# Editing a nanobody against a Desulfovibrio tetratricopeptide repeat protein

Our target was a tetratricopeptide repeat protein from Desulfovibrio, or possibly one domain of it: MSEPRTPCPGRCRTLRLVGSLCRGGMRLFDNDESVLAERMQRQALVLVAELGGMPVLEAKIRNNLGVILTCSGRLDEAEAELGRALELIRARIGDGNRVHQIVRMNLRTTLNRQLDRQMGPILAAAV

The binder began as this nanobody, numbered sequentially rather than by an antibody scheme: QVQLQESGGGLVQAGGSLRLSCAASGNTSDIRYMGWYRQAPGKEREFVAAITIYGVTAYADSVKGRFTISRDNAKNTVYLQMNSLKPEDTAVYYCASADLRYWGQGTQVTVSS

Co-folded model of the target and the binder:
Amino acid sequence: MSEPRTPCPGRCRTLRLVGSLCRGGMRLFDNDESVLAERMQRQALVLVAELGGMPVLEAKIRNNLGVILTCSGRLDEAEAELGRALELIRARIGDGNRVHQIVRMNLRTTLNRQLDRQMGPILAAAV
Amino acid sequence: QVQLQESGGGLVQAGGSLRLSCAASGNTSDIRYMGWYRQAPGKEREFVAAITIYGVTAYADSVKGRFTISRDNAKNTVYLQMNSLKPEDTAVYYCASADLRYWGQGTQVTVSS
Repeated sequence: MSEPRTPCPGRCRTLRLVGSLCRGGMRLFDNDESVLAERMQRQALVLVAELGGMPVLEAKIRNNLGVILTCSGRLDEAEAELGRALELIRARIGDGNRVHQIVRMNLRTTLNRQLDRQMGPILAAAV
Repeated sequence: QVQLQESGGGLVQAGGSLRLSCAASGNTSDIRYMGWYRQAPGKEREFVAAITIYGVTAYADSVKGRFTISRDNAKNTVYLQMNSLKPEDTAVYYCASADLRYWGQGTQVTVSS
């Protein structure tokens, strides 16, 4: 009679830590602690990579990171993270869902800020 | 160094349609998003539409619902489908890269009443 198999408690603990980093980081972001919020999202990405094969969770973390980066004025970096999140969601669950819509809206916000940054030089050149 | 070439401009009656193309060539690794801008005689150049490599778009309010920007990533080409054209849309239309470093030569669109 074999001993009962222990469930994979290390994986469950790591998933709990990812969730804590994501929620805690966005709470810090809401309180203007953007540097720490970003670090927590990036740590969550590292942990998800170690778990392997979690594209929807990865996309949600990259979406959080993209929002933080957009508000910090790091628009090209934000576009890259939000674009990657969009690709992961589309590949896994398609584009007809609420998660895809949210990421797309956030990427549009980033694009609009990139365009606003451009309009300053255009207006100056036109004068 | 990137070269941008617009095509598809012309003369069209009000209410008509045109499709503009912007082909990019050269070192296109810097093209994260592409946009269309326009300049009417005696006016400042203004934003029309933009699209990212991920297919996310933005439009000026004056063209929203009438113009559609799209892209073919394999061809490095961006398109502007212009429907329900008005005389106010008359301008030289320019294609530009994300950082406004590279511009096409422009293509004239003339909408007659």

The site was mostly helical. On the target, Leu107, Leu111, Leu115 and Ile122 offered hydrophobic surface, flanked by acidic Glu79 and Glu87 and basic Arg104 and Arg108. The nanobody met it with all three CDR loops and some framework. Every structure and outcome here came from computer prediction, with nothing measured at the bench.

## 1. Position 58

We begin in CDR2, where alanine 58 to threonine raised predicted affinity. Alanine had touched only the target's Leu111. Threonine kept that contact and also reached Asn112, forming a hydrogen bond that probably explained the gain, although binder Ala98 lost a backbone hydrogen bond to target Gln118. This mutant became the baseline.

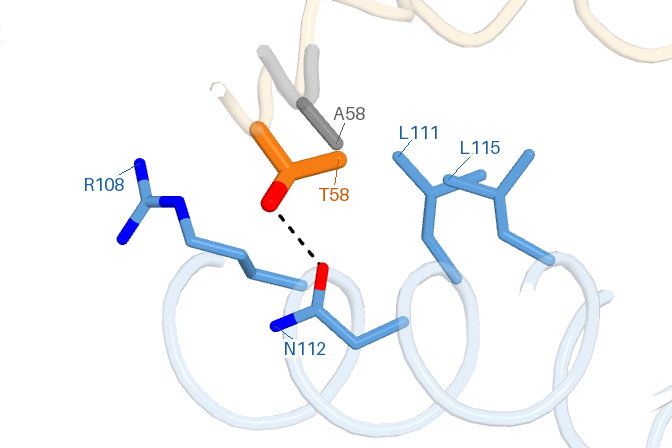
Alanine 58 to threonine, with the old side chain gray, the new one orange, and target Arg108, Leu111, Asn112 and Leu115 blue. In every panel, a dashed line is a polar contact in that particular model; the text follows the consensus of the predictions, so the two can differ.

## 2. Positions 28 and 58

Threonine 28 to proline, together with threonine 58 to alanine, ranked worse. Position 28, in CDR1, had no lasting contact with the target in either form. Alanine 58 gave up the hydrogen bond to target Asn112, the likelier cause, though a proline can also reshape a loop. The baseline stayed.

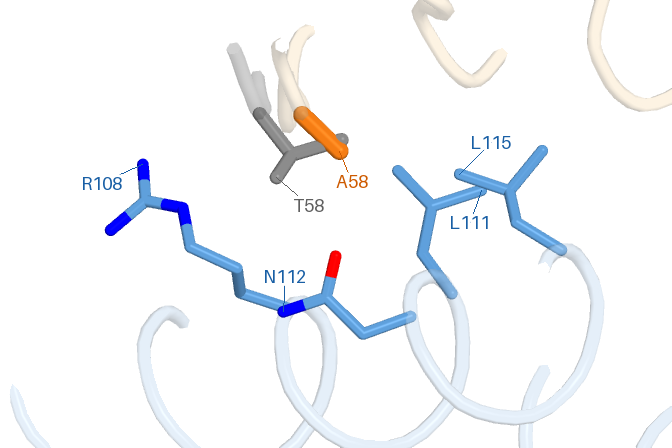
Threonine 58 to alanine, near target Leu111 and Asn112.

## 3. Position 52

Threonine 52 to asparagine, in CDR2, was predicted to be beneficial. Threonine had rested against the target's Leu111, whereas asparagine only grazed Leu107 and Leu111. Nearby, binder Tyr54 gained contact with target Glu79, so the loop may have settled differently, but the contacts gave no clear explanation. We carried Asn52 forward.

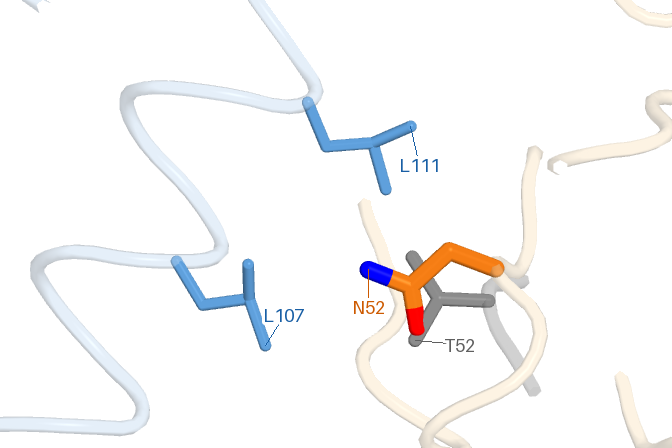
Threonine 52 to asparagine, beside target Leu107 and Leu111.

## 4. Positions 32 and 100

With arginine 32 to leucine and leucine 100 to proline, predicted affinity fell sharply. The mutant could not be placed reliably on the target. In the baseline, CDR1's Arg32 formed a salt bridge with target Glu79, and CDR3's Leu100 lay against Gln118 and Ile122. Leucine cannot pair with a charge, and proline restricts the backbone, so either edit could have been responsible. Neither was kept.

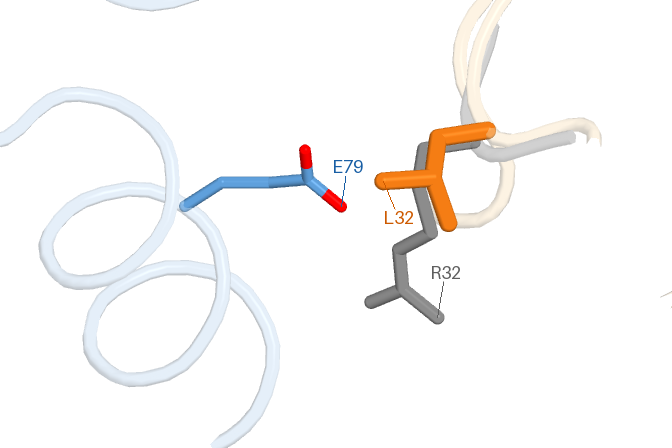
Arginine 32 to leucine near target Glu79, with the mutant laid onto the baseline's pose.

## 5. Position 58

Threonine 58 to isoleucine was predicted to weaken binding greatly, and we set it aside. Threonine had fitted among the target's Arg108, Leu111 and Asn112, hydrogen bonding to the last. Isoleucine is similarly branched, but larger and without a hydroxyl. It may have crowded a polar spot it could not satisfy, though no dependable pose emerged to confirm this.

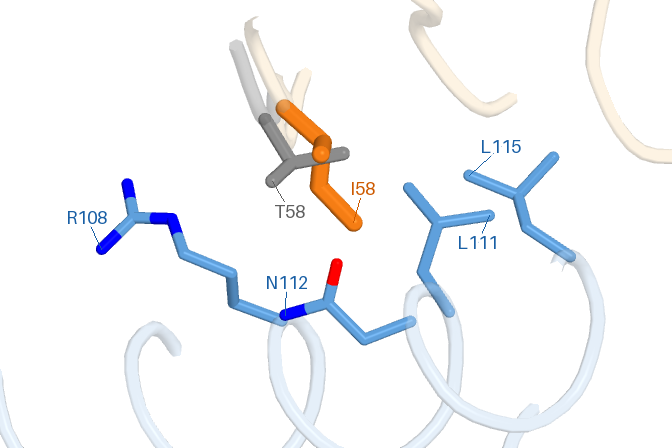
Threonine 58 to isoleucine, among target Arg108, Leu111 and Asn112.

## 6. Positions 58 and 99

Pairing threonine 58 to alanine with aspartate 99 to glycine lowered predicted affinity. Position 99, in CDR3, only brushed the target's Gln118 before and after. Alanine 58 held on to Leu111 but lost Arg108 and Asn112, again pointing to the threonine. A hydrogen bond gained between binder Tyr33 and target Gln118 apparently did not compensate, and the baseline stood.

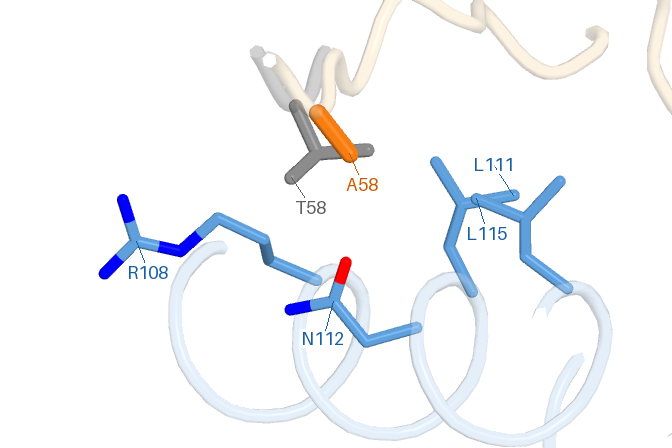
Threonine 58 to alanine, with target Arg108, Leu111 and Asn112.

## 7. Positions 50 and 56

Alanine 50 to aspartate plus valine 56 to lysine ranked far worse, with no trustworthy placement on the target. These CDR2 residues had covered largely nonpolar surface: Ala50 on the target's Leu115, and Val56 on Leu107 and Arg108. Burying a charge against leucine is costly, and lysine might also have been repelled by Arg108. We could not separate these possibilities, and dropped both edits.

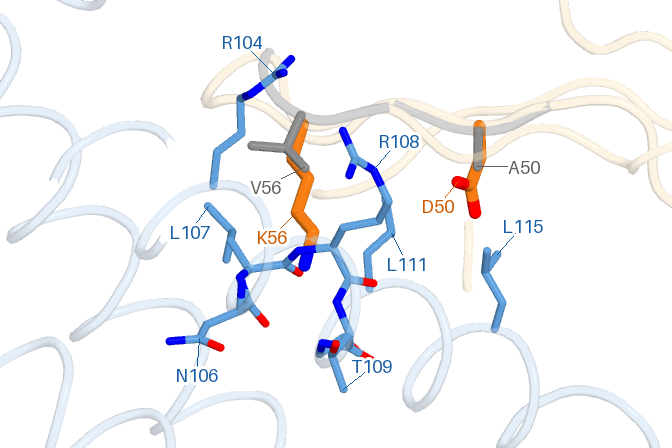
Valine 56 to lysine and alanine 50 to aspartate, laid onto the baseline's pose near target Leu107, Arg108 and Leu115.

## 8. Position 33

For tyrosine 33 to isoleucine, in CDR1, predicted affinity rose substantially. Tyrosine had contacted the target's Leu111, Gln114 and Leu115 and hydrogen bonded to Arg117. Isoleucine kept only Leu111 and Gln114, so added contacts did not account for the result. Perhaps a compact, nonpolar side chain sat more comfortably against this helix than the bulky ring had. This mutant took over as the baseline.

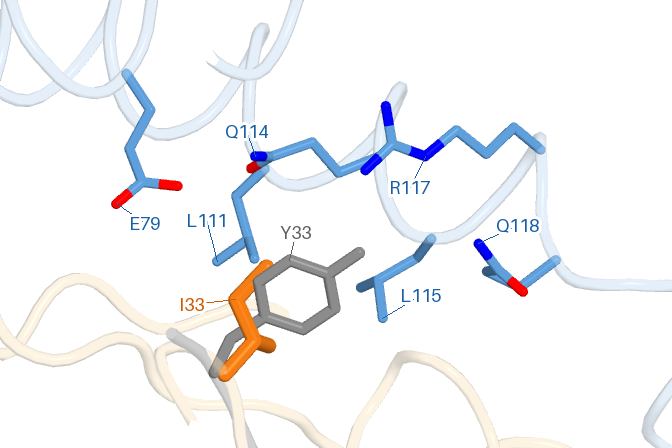
Tyrosine 33 to isoleucine, facing target Leu111, Gln114, Leu115 and Arg117.

## 9. Positions 57 and 58

Threonine 57 to methionine, combined with threonine 58 to serine, was predicted to be neutral. Serine preserved the contact with target Leu111 and the hydrogen bond to Asn112, suggesting that the hydroxyl mattered more than threonine's methyl. Methionine merely skimmed the target, and position 57's backbone hydrogen bond to Arg108 disappeared, while binder Arg32 gained packing against target Glu79. Opposing effects could have cancelled. We retained both threonines.

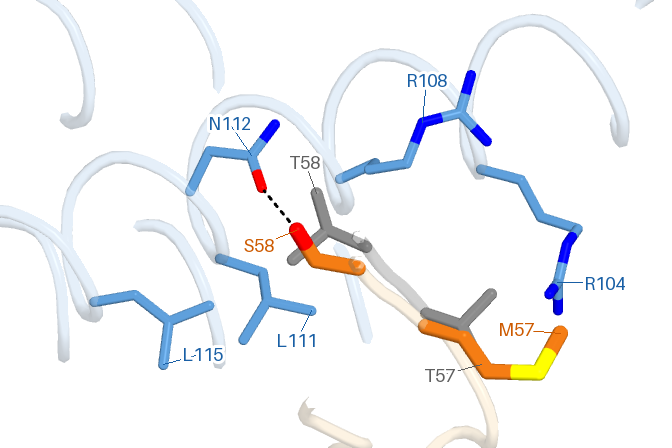
Threonine 58 to serine and threonine 57 to methionine, near target Arg108, Leu111 and Asn112.

## 10. Position 57

Threonine 57 to glycine left predicted affinity about the same. The hydrogen bond to the target's Arg108 came from the binder's backbone and survived removal of the side chain, which therefore seemed to contribute little. Binder Leu100 lost contact with target Gln118 at no evident cost. The baseline was unchanged.

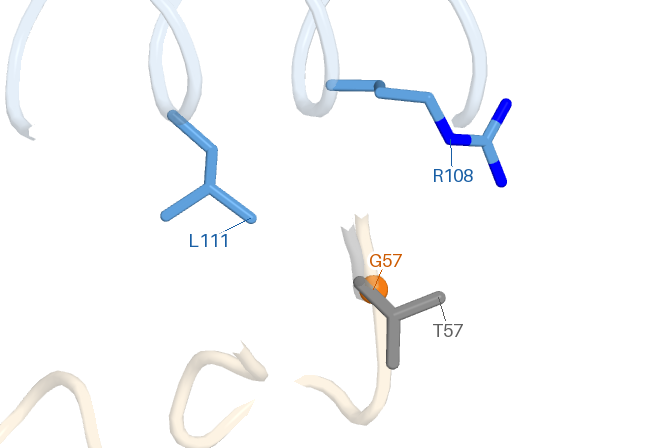
Threonine 57 to glycine, next to target Arg108 and Leu111.

## 11. Positions 54 and 99

Tyrosine 54 to tryptophan, along with aspartate 99 to asparagine, was predicted to strengthen binding. CDR2's tyrosine had lain over the target's Glu79, Gly83 and Leu107. The larger tryptophan extended to Glu87 and added a hydrogen bond to Glu79; a glycine in a helix leaves room for such a ring. Position 99 still hardly reached Gln118.

Farther away, the binder's framework gained contacts, Tyr37 and Arg45 with target Leu123, and Glu44 with Val127. Tryptophan offered the more visible explanation, but neither edit was tested alone. Both entered the baseline.

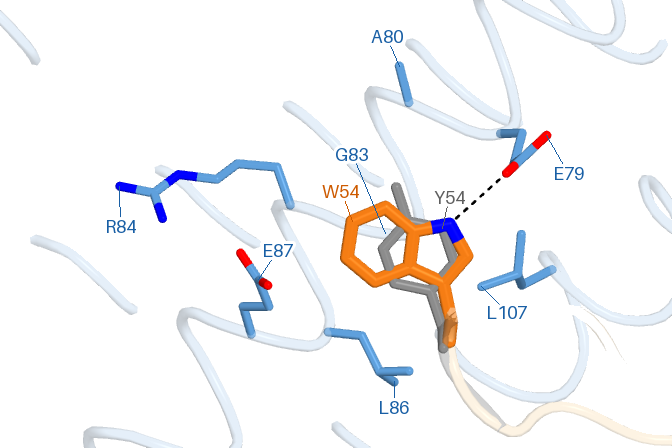
Tyrosine 54 to tryptophan, over target Glu79, Gly83, Glu87 and Leu107.

## 12. Position 58

Made on its own, threonine 58 to alanine was predicted to be deleterious. The contacts with target Arg108 and Asn112 vanished, hydrogen bond included, as did the new framework contacts with Leu123 and Val127. This isolated the edit shared by mutants 2 and 6, and suggested that the threonine helped seat the wider interface. Thr58 remained.

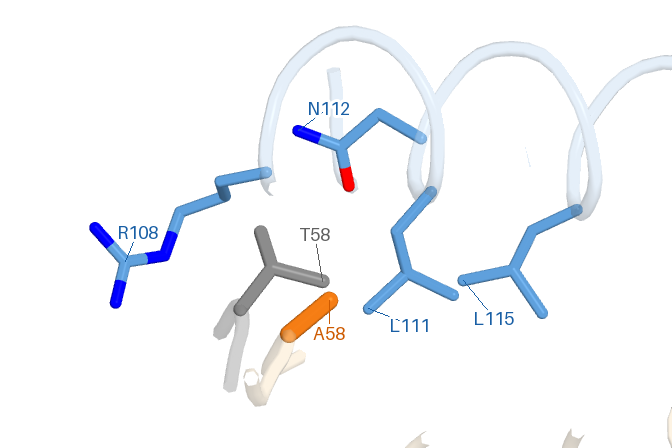
Threonine 58 to alanine, alongside target Arg108, Leu111 and Asn112.

## 13. Position 33

Isoleucine 33 to arginine brought a large fall in predicted affinity. Arginine still touched the target's Leu111 and Gln114, and even formed salt bridges with Asp76 and Glu79. However, binder Arg32 lost its own bridge to Glu79, and the framework lost some contact with target Leu123 and Val127. The neighboring arginines may have competed for one partner and shifted the binder. We kept isoleucine.

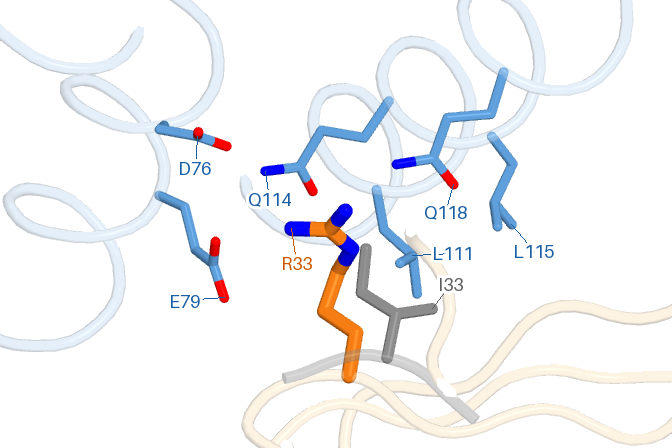
Isoleucine 33 to arginine, with target Asp76, Glu79, Leu111 and Gln114.

## 14. Positions 56 and 101

The mutant carrying valine 56 to phenylalanine and arginine 101 to lysine ranked much worse, and its position on the target was uncertain. Val56 had nestled among the target's Arg104, Leu107 and Arg108, where a ring might not fit. Arg101, in CDR3, had hydrogen bonded to the backbone of target Gln118 and leaned against Ile122; lysine keeps the charge but has less reach and fewer donor groups. Either edit could have hurt, and both were discarded.

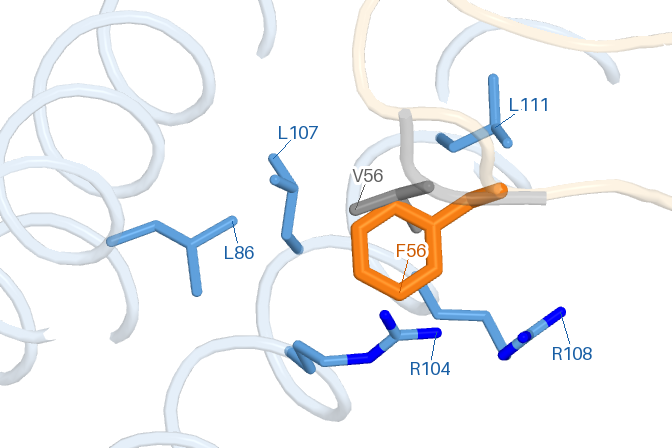
Valine 56 to phenylalanine, among target Arg104, Leu107 and Arg108.

## 15. Position 56

Valine 56 to isoleucine made little difference to predicted binding. Isoleucine met the same target residues, Arg104, Leu107 and Arg108. The space apparently accepted an extra carbon on a branched, nonpolar side chain without rewarding it, so valine stayed.

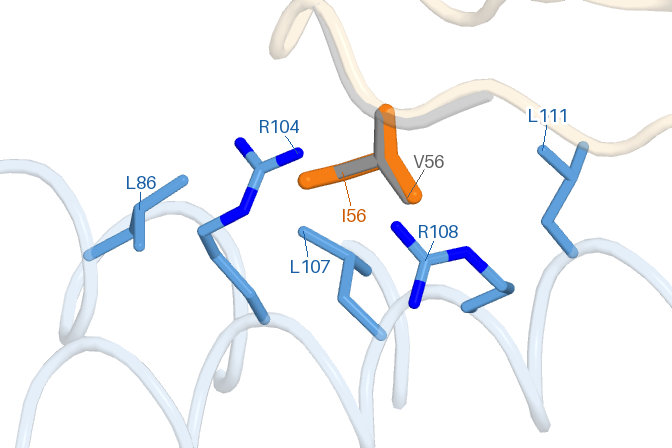
Valine 56 to isoleucine, against target Arg104, Leu107 and Arg108.

## 16. Position 54

Predicted affinity dropped steeply with tryptophan 54 to aspartate. Of the target surface the ring had covered, aspartate reached only Leu107, and it put a negative charge close to Glu79 where there had been a hydrogen bond. Binder Thr58 also lost packing against target Asn112. Repulsion and lost coverage probably acted together, and the edit was not kept.

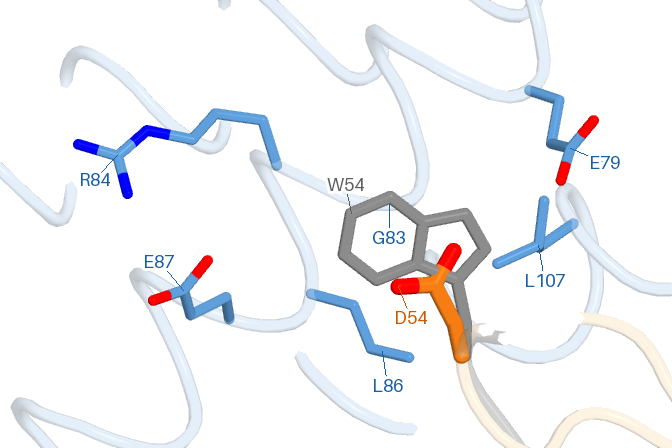
Tryptophan 54 to aspartate, near target Glu79, Gly83, Glu87 and Leu107.

## What this target wants from a binder

The best design was mutant 11, which carried Ile33, Asn52, Trp54, Thr58 and Asn99. It ranked far better than the starting nanobody, and its interface was predicted with confidence: QVQLQESGGGLVQAGGSLRLSCAASGNTSDIRIMGWYRQAPGKEREFVAAINIWGVTTYADSVKGRFTISRDNAKNTVYLQMNSLKPEDTAVYYCASANLRYWGQGTQVTVSS

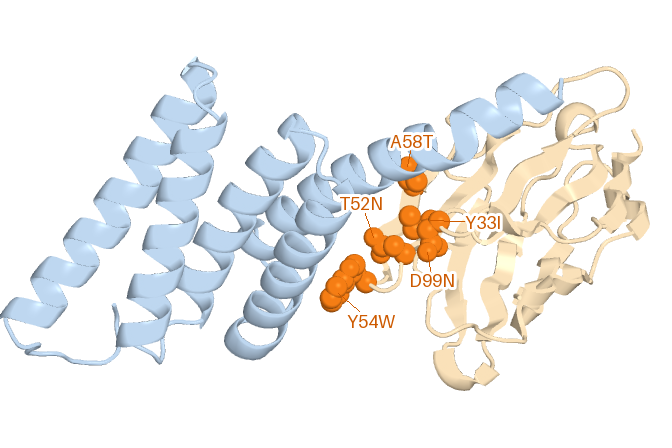
The final complex, with the target pale blue, the binder pale orange, and side chains that differ from the start as orange spheres.

The predictions favored a small hydroxyl-bearing side chain at binder position 58, hydrogen bonding to target Asn112, and a compact hydrophobic one at 33, against Leu111 and Gln114. At 54 they favored a large aromatic over target Gly83, able to donate a hydrogen bond to Glu79. Valine or isoleucine suited 56, while 57 could work through its backbone. Asparagine was preferred to threonine at 52, for unclear reasons.

The modelled interface also used binder Arg32 against target Glu79, Ala50 against Leu115, and Arg101 against Gln118, although each was changed only in a double mutant. The binder's framework, including Tyr37, Phe47 and Trp103, covered the target's nonpolar Leu115, Met119 and Leu123.

The predictions argued against an acid at 54, arginine at 33, and alanine or isoleucine at 58. Less certainly, they discouraged charges at 50 and 56 and a ring at 56. Added salt bridges did not guarantee better predicted binding; side chains that fitted their own patch and left their neighbors' contacts intact seemed the safer choice.